# Side-chain changes in a nanobody against TusD

The target, TusD of the bacterial TusBCD sulfur relay complex: MARFIFILGRDDNEAATRCFQFAKVAHDKNHQVDLFLVDGGVNWADSGRDLSVRTQTGDCPNDYLPYLVEKEVPTGV

The starting binder, a 123-residue nanobody: QVQLQESGGGLVQAGGSLRLSCTTSGRTLLIVSLSWFRQAPGEEREFVGAIRRSSGSTDYADSVKGRFTISRDNAKNTFYLQMNSLKTEDTAVYYCAARLPSANRRNPYTIYWGQGTQVTVSS

Folding the sequences together gives this model.
Amino acid sequence: MARFIFILGRDDNEAATRCFQFAKVAHDKNHQVDLFLVDGGVNWADSGRDLSVRTQTGDCPNDYLPYLVEKEVPTGV
Amino acid sequence: QVQLQESGGGLVQAGGSLRLSCTTSGRTLLIVSLSWFRQAPGEEREFVGAIRRSSGSTDYADSVKGRFTISRDNAKNTFYLQMNSLKTEDTAVYYCAARLPSANRRNPYTIYWGQGTQVTVSS
């Protein structure tokens, strides 16, 4: 069991996808996970944000963020 | 933050039906669950039911089970309370409340409330 803090500070689709992915992976492995959205990263919580835009690897923020929300991962904005 | 606005309240006869809406805006992608509460004059605010935004799983107070149904439309950022077989005891101001996570593990969530909508059930 380890403690991970994931900080997303950029309004960038690739950065958000990787951040949420690794937060999900850590949580799925039973580590303690906290998530912080700061600076440009806060925009990923906004109602108008399209979470379905695919990265070069074919995944998107919507593959991971709903898991973090459903699991009630502590999230600072 | 998150803003919530209820609508759809009104006057209805006992045995009738009414659908309330809760429209959400702001940081809605972090909403964990949306709950409905109600408050009659002189009473404490009472839990009615809740729906989890992502999974759609629902939970209801015993007093409304089988009569009320909660649903959501994530694309419209809107949650619904379908009220059937209404009784005079259902008369109250109905509130929606959204639960969002907090970074503070000692107080792990923040709750945002709507302004309420009046439902009056006549006999």
């Amino acid at each position: 069991m380890a403690r991970f803090i994931f900080i997303l500070g950029r309004d960038d689709n690739e950065a958000a996808t990787r951040c949420f992915q690794f937060a999900k992976v850590a949580h799925d492995k039973n580590h303690q996970v906290d998530l912080f959205l700061v600076d440009g990263g806060v925009n990923w919580a906004d109602s108008g944000r399209d979470l379905s835009v695919r990265t070069q690897t074919g995944d998107c923020p919507n593959d991971y963020l709903p898991y973090l929300v459903e699991k009630e991962v502590p999230t600072g904005v | 933050q998150v803003q919530l606005q209820e609508s759809g309240g009104g006057l209805v006869q006992a045995g009738g039906s009414l659908r309330l809406s809760c429209t959400t805006s702001g940081r809605t992608l972090l909403i964990v669950s949306l709950s409905w509460f109600r408050q009659a004059p002189g009473e404490e605010r009472e839990f009615v039911g809740a729906i989890r935004r992502s999974s759609g799983s629902t939970d209801y107070a015993d007093s409304v089970k089988g009569r009320f149904t909660i649903s959501r439309d994530n694309a419209k950022n809107t949650f619904y309370l379908q009220m059937n077989s209404l009784k005079t005891e259902d008369t109250a101001v109905y509130y929606c409340a959204a639960r969002l996570p907090s970074a503070n593990r000692r107080n792990p969530y923040t709750i945002y409330w709507g302004q309420g909508t009046q439902v009056t059930v006549s006999s």

The site spans the target's strand residues Q32 to F36, a helix and loop around A45 to L51, and a stretch from V69 to V77 that includes the acidic E70 and E72. Numbering is sequential along each chain and follows no antibody scheme.

All structures and outcomes here are computed predictions, with nothing measured at the bench. Each candidate is made from, and compared with, the best design so far, which I call the parent.

## Candidate 1: A103->P

Binder A103, in CDR3, rests on target F36 and shares a backbone hydrogen bond with T75. Following A103->P, the complex shows essentially unchanged predicted binding, so the parent stays. Proline touches target F36, T75 and G76, which may offset the loss of that bond and of the one from binder S55 to target E70.

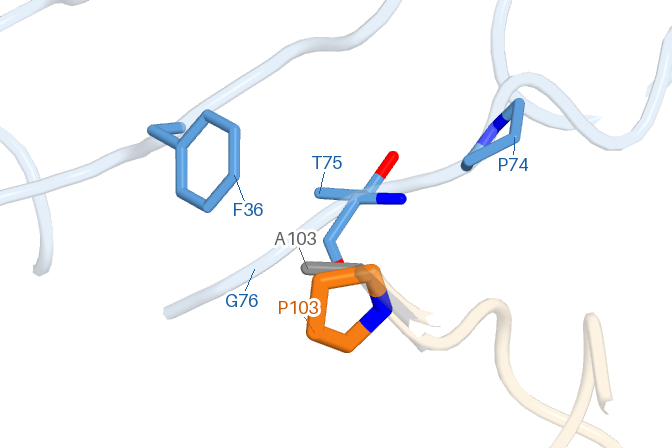
A103->P beside target F36, P74, T75 and G76, with the old side chain gray, the new one orange and target residues blue. Throughout, dashed lines are the polar contacts of just the one model drawn; only those that persist from model to model count as bonds in the text.

## Candidate 2: G26->Q

Binder G26, in CDR1, hydrogen-bonds through its backbone to target S47. Introduce G26->Q and you get a steep decline in predicted binding. No reliable pose emerges; possibly the loop needs backbone angles that glycine reaches most easily.

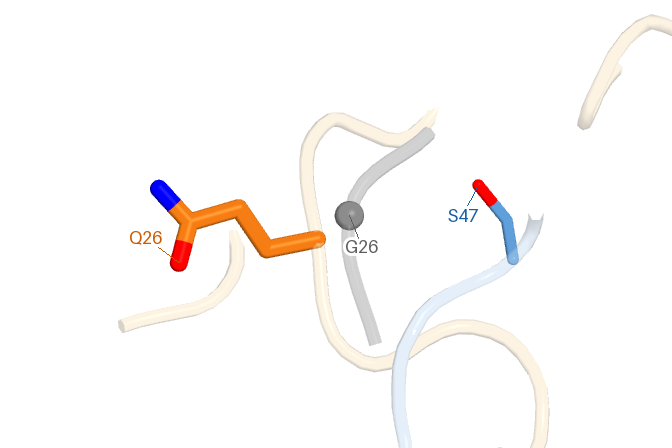
G26->Q beside target S47.

## Candidate 3: I31->W

In CDR1, I31 only grazes target V69. The binder bearing I31->W is predicted to underperform the parent badly. Its placement is uncertain, and so slight a contact explains little, though tryptophan's bulk may disturb the loop itself.

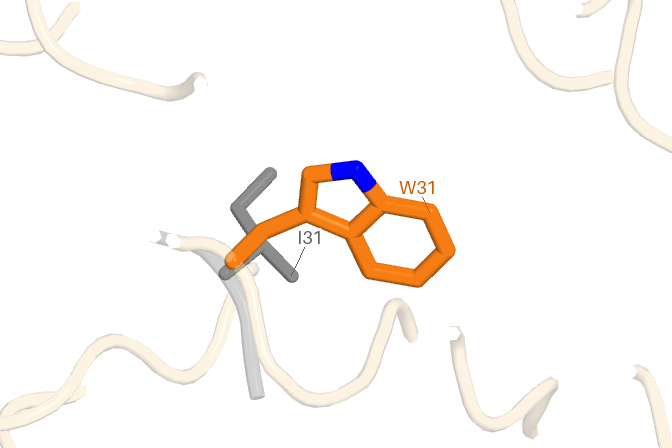
I31->W, with no target residue close enough to draw.

## Candidate 4: L29->I

L29 of CDR1 lies against target A45, D46 and L51, with a backbone hydrogen bond to A45. Against the parent, L29->I loses on predicted affinity. Isoleucine touches target A45, L51 and L65, but the backbone bond goes, as do a bond from binder G26 to target S47 and the one from binder S55 to target E70. Branching next to the backbone may shift the loop.

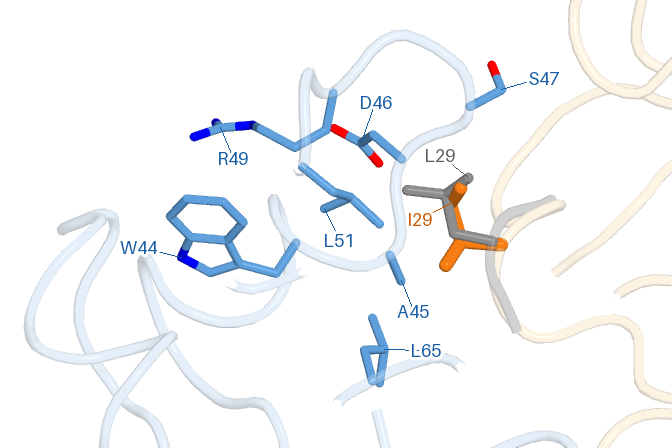
L29->I among target A45, D46, L51 and L65.

## Candidate 5: P101->H

P101, in CDR3, sits against target T75. If the binder takes on P101->H, its engagement is expected to be severely impaired. There is no dependable pose to inspect, but a rigid, polar imidazole may fit poorly here.

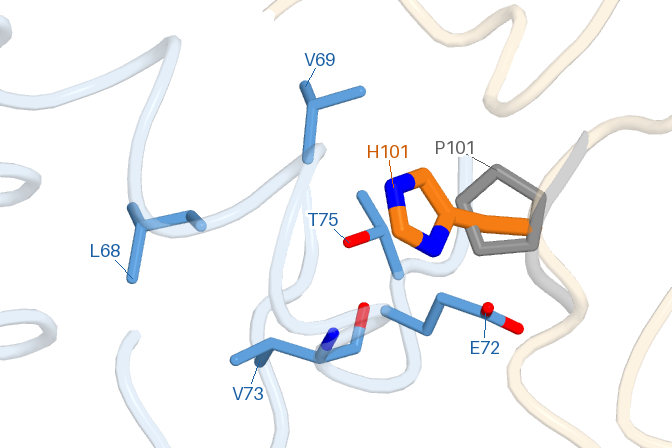
P101->H near target V69, E72 and T75.

## Candidate 6: R52->N

R52 of CDR2 forms salt bridges with target E70 and E72, while lying against E70 and bonding to its backbone. Following R52->N, the modelled complex shows impaired binding. Asparagine makes no lasting contact, and binder G26 and S55 each lose a hydrogen bond. A short, neutral side chain probably serves this acidic patch poorly.

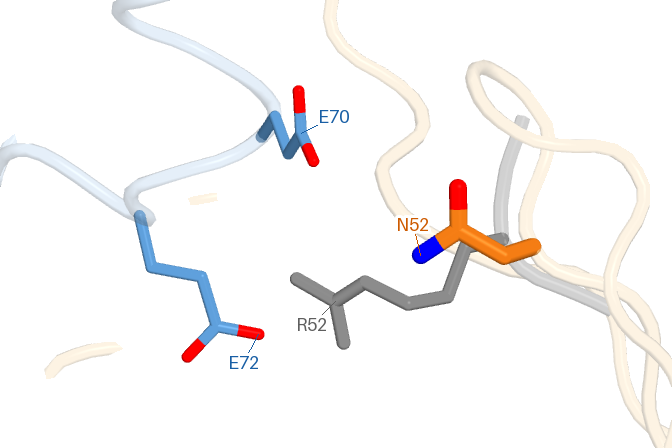
R52->N opposite target E70 and E72.

## Candidate 7: G26->R

The parent still has G26, its backbone bonded to target S47. Put in G26->R and predicted binding declines. The complex has no well-defined arrangement, which fits the idea that a side chain strains this part of CDR1.

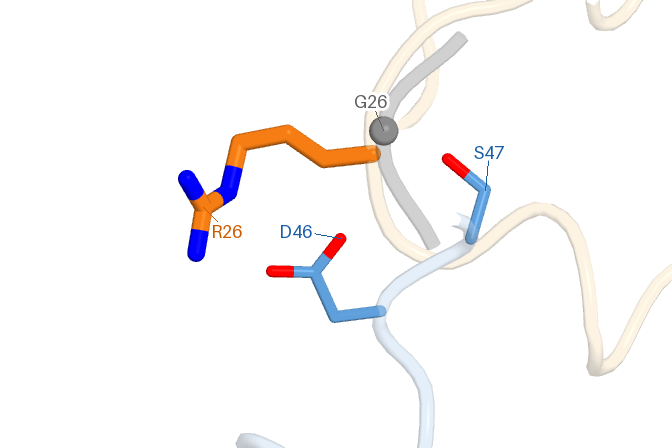
G26->R near target D46 and S47.

## Candidate 8: G26->H

This change puts an aromatic ring on the same glycine beside target S47. The binder bearing G26->H falls short of the parent in predicted binding. Its pose is unresolved too, so the backbone explanation remains an inference.

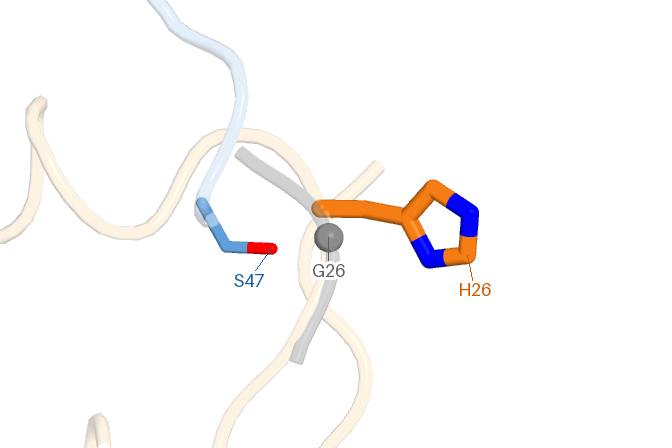
G26->H beside target S47.

## Candidate 9: G26->T

Threonine offers a small, branched, polar side chain where G26 meets target S47. Against the parent, G26->T loses heavily on computed affinity, again without a trustworthy pose. Since such different replacements all suffer, losing glycine is the likely common cause.

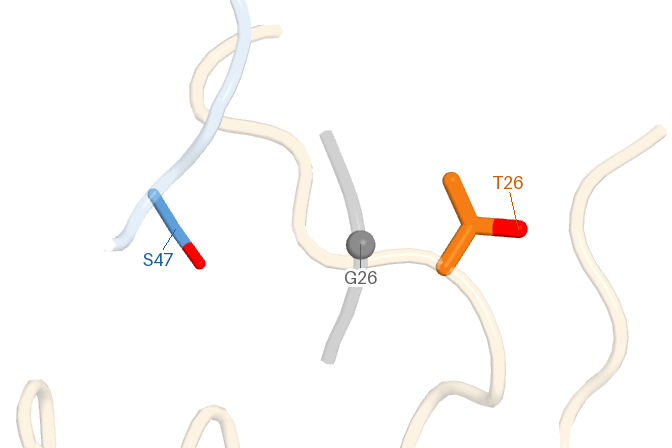
G26->T beside target S47.

## Candidate 10: V32->L

V32 of CDR1 leans on target E72. Give the binder V32->L and its engagement is predicted to be much weaker. The variant cannot be placed reliably; perhaps there is no room for the longer side chain.

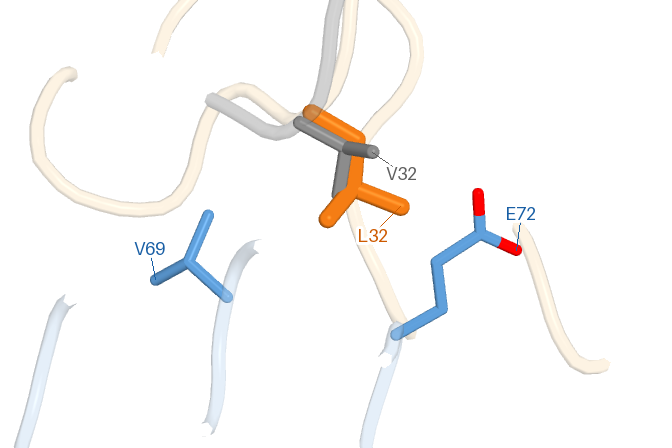
V32->L near target V69 and E72.

## Candidate 11: A103->T

Back in CDR3, A103 touches target F36 and bonds to the T75 backbone. Following A103->T, computed binding is about the same, and the parent is kept. Threonine touches target G76 instead, while target T75 loses contact with binder P101 and gains it with binder L30. This position seems to tolerate some rearrangement.

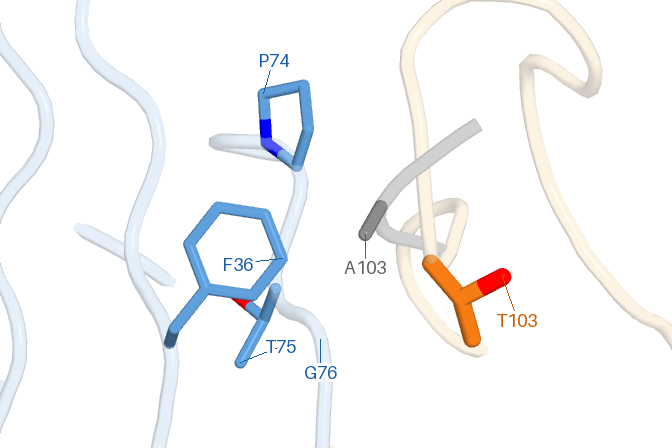
A103->T beside target F36, P74, T75 and G76.

## Candidate 12: R52->H

Binder R52 pairs its positive charge with target E70 and E72. Introduce R52->H and you get a drop in predicted binding. No clear pose results, but histidine is mostly neutral at physiological pH and may share asparagine's shortcoming.

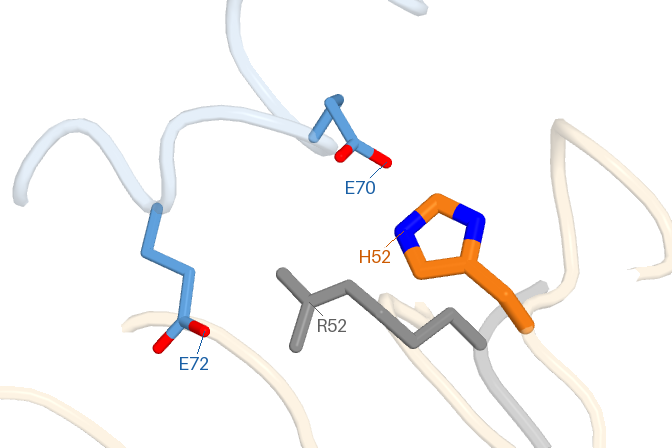
R52->H opposite target E70 and E72.

## Candidate 13: P101->L

Here an aliphatic chain replaces the proline resting on target T75. The binder bearing P101->L is predicted to perform like the parent, which stays. Leucine reaches target V69, E72 and T75, and binder L30 also picks up T75. Proline thus looks dispensable, suggesting that histidine's trouble is its shape or polarity.

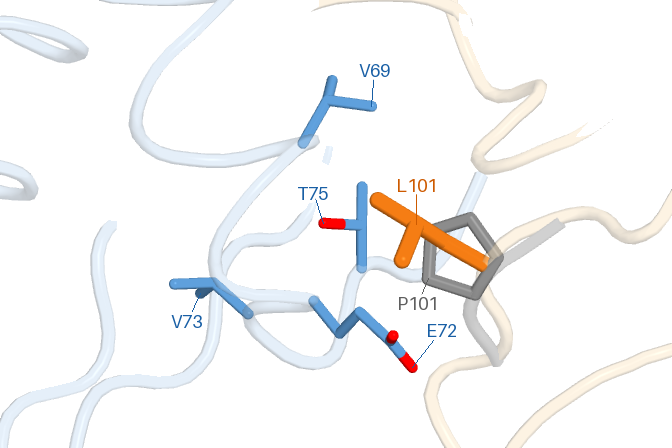
P101->L near target V69, E72, V73 and T75.

## Candidate 14: L30->I

L30, in CDR1, contacts target A45. Against the parent, L30->I wins on predicted affinity and becomes the new parent. Isoleucine keeps target A45 and adds V69, while binder R27 gains a salt bridge to target D46. Its shape probably fits better between these hydrophobic residues, although the same swap is unfavorable next door at position 29.

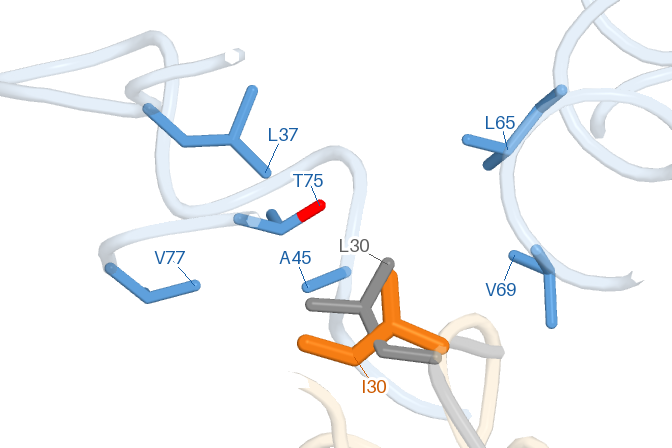
L30->I among target A45, L65, V69 and T75.

## Candidate 15: N107->L

N107 of CDR3 has no persistent contact with the target. If the binder takes on N107->L, its engagement is expected to be enhanced, and the change is carried forward with I30.

Leucine makes no lasting contact either. Elsewhere, binder S54 now touches target P66, binder A103 leaves target F36 and moves its backbone bond from T75 to G76, and binder R27 loses its new salt bridge. These contacts don't clearly explain the gain, which may come indirectly from the shape of CDR3.

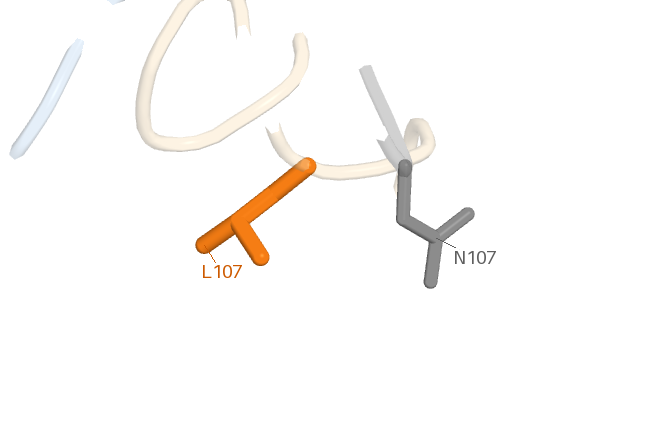
N107->L, with no target residue close enough to draw.

## Candidate 16: R105->P

R105 of CDR3 lies against target Q32 and P74, bonds to the V33 backbone and forms a salt bridge with D34. Following R105->P, the complex shows greatly impaired predicted binding. The pose is uncertain, but proline's lack of reach, charge and hydrogen-bond donors is a plausible cause.

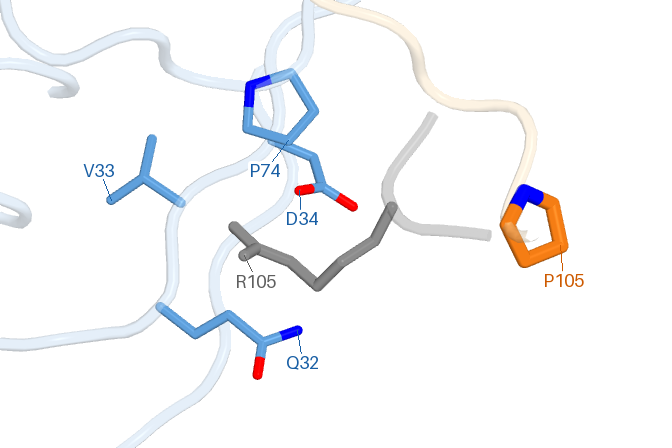
R105->P laid onto the parent's pose, near target Q32, V33, D34 and P74.

## Candidate 17: S54->Y

S54, in CDR2, touches target P66 and hydrogen-bonds to its backbone. Introduce S54->Y and you get an improvement in predicted binding, so Y54 joins I30 and L107 in the parent. Tyrosine gives up the bond and lies across target P66 and V69. Covering this nonpolar helix surface is probably worth more than serine's polar contact.

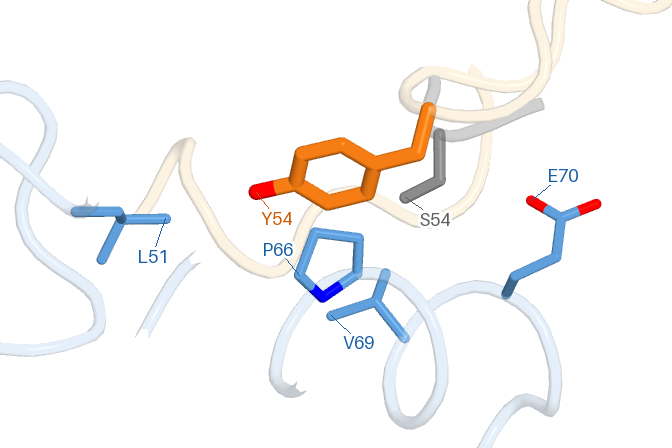
S54->Y near target L51, P66, V69 and E70.

## Candidate 18: R105->P with Y54 present

In this parent, R105 still engages target Q32, V33, D34 and P74. The binder bearing R105->P is predicted to underperform it. Proline holds no stable contact, and binder A103 loses its backbone bond to target G76. That suggests arginine also helps seat the neighboring part of CDR3.

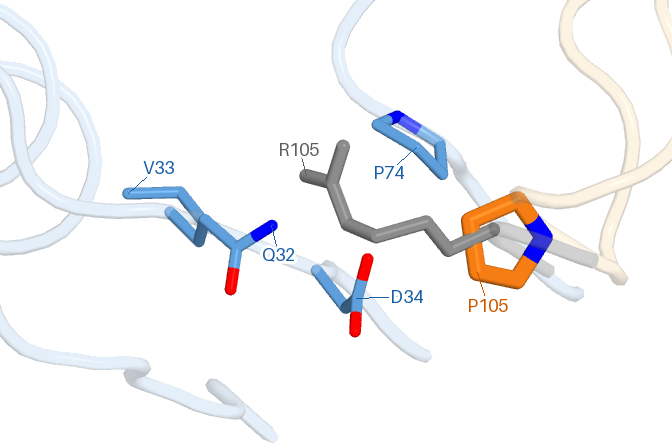
R105->P near target Q32, V33, D34 and P74.

## Candidate 19: R52->K

Binder R52 still bridges target E70 and E72. Against the parent, R52->K roughly ties on predicted affinity and is not adopted. Lysine only brushes target E70, while binder P101 gains contact with target E72. Positive charge near the acidic patch may matter more than exact salt bridges, though asparagine and histidine are judged on an earlier parent.

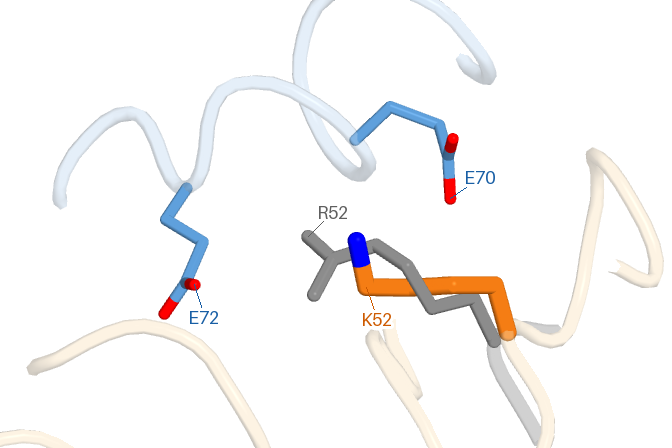
R52->K opposite target E70 and E72.

## The final design and what this target wants

The best design combines L30->I, N107->L and S54->Y: QVQLQESGGGLVQAGGSLRLSCTTSGRTLIIVSLSWFRQAPGEEREFVGAIRRYSGSTDYADSVKGRFTISRDNAKNTFYLQMNSLKTEDTAVYYCAARLPSANRRLPYTIYWGQGTQVTVSS

It is predicted to bind far better than the starting nanobody, with a confidently modelled interface.

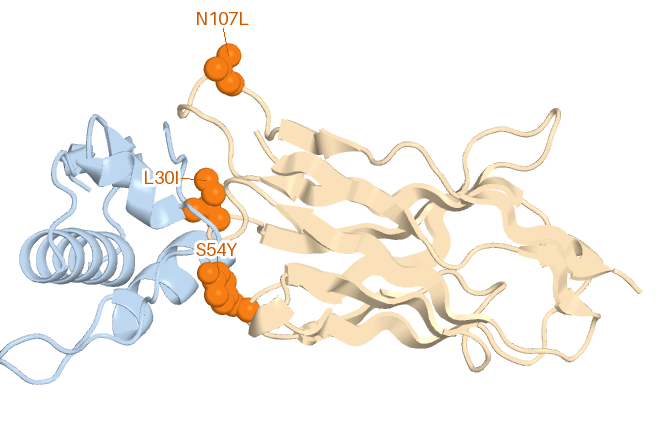
The whole final complex, with the target pale blue, the binder pale orange and the changed side chains as orange spheres.

The predictions favor a binder that pairs backbone with backbone: CDR1 against target A45 and S47, and CDR3 against target T75 and G76. In CDR1 they prefer glycine at 26 and leucine at 29, and disfavor the larger side chains tried at 31 and 32.

They also favor nonpolar cover around target V69, with binder I30 reaching it from the A45 side and aromatic Y54 from the P66 side. Leucine is preferred to asparagine at binder 107, apparently for indirect reasons. Binder 103 accepts alanine, proline or threonine, and 101 accepts proline or leucine but not histidine.

Finally, the predictions favor positive side chains facing the target's acids: arginine or lysine at binder 52 near target E70 and E72, and arginine at 105 against target D34. Binder R99 also pairs with target E72, though no candidate tests it. On this evidence, avoid shorter, neutral residues at 52 and proline at 105.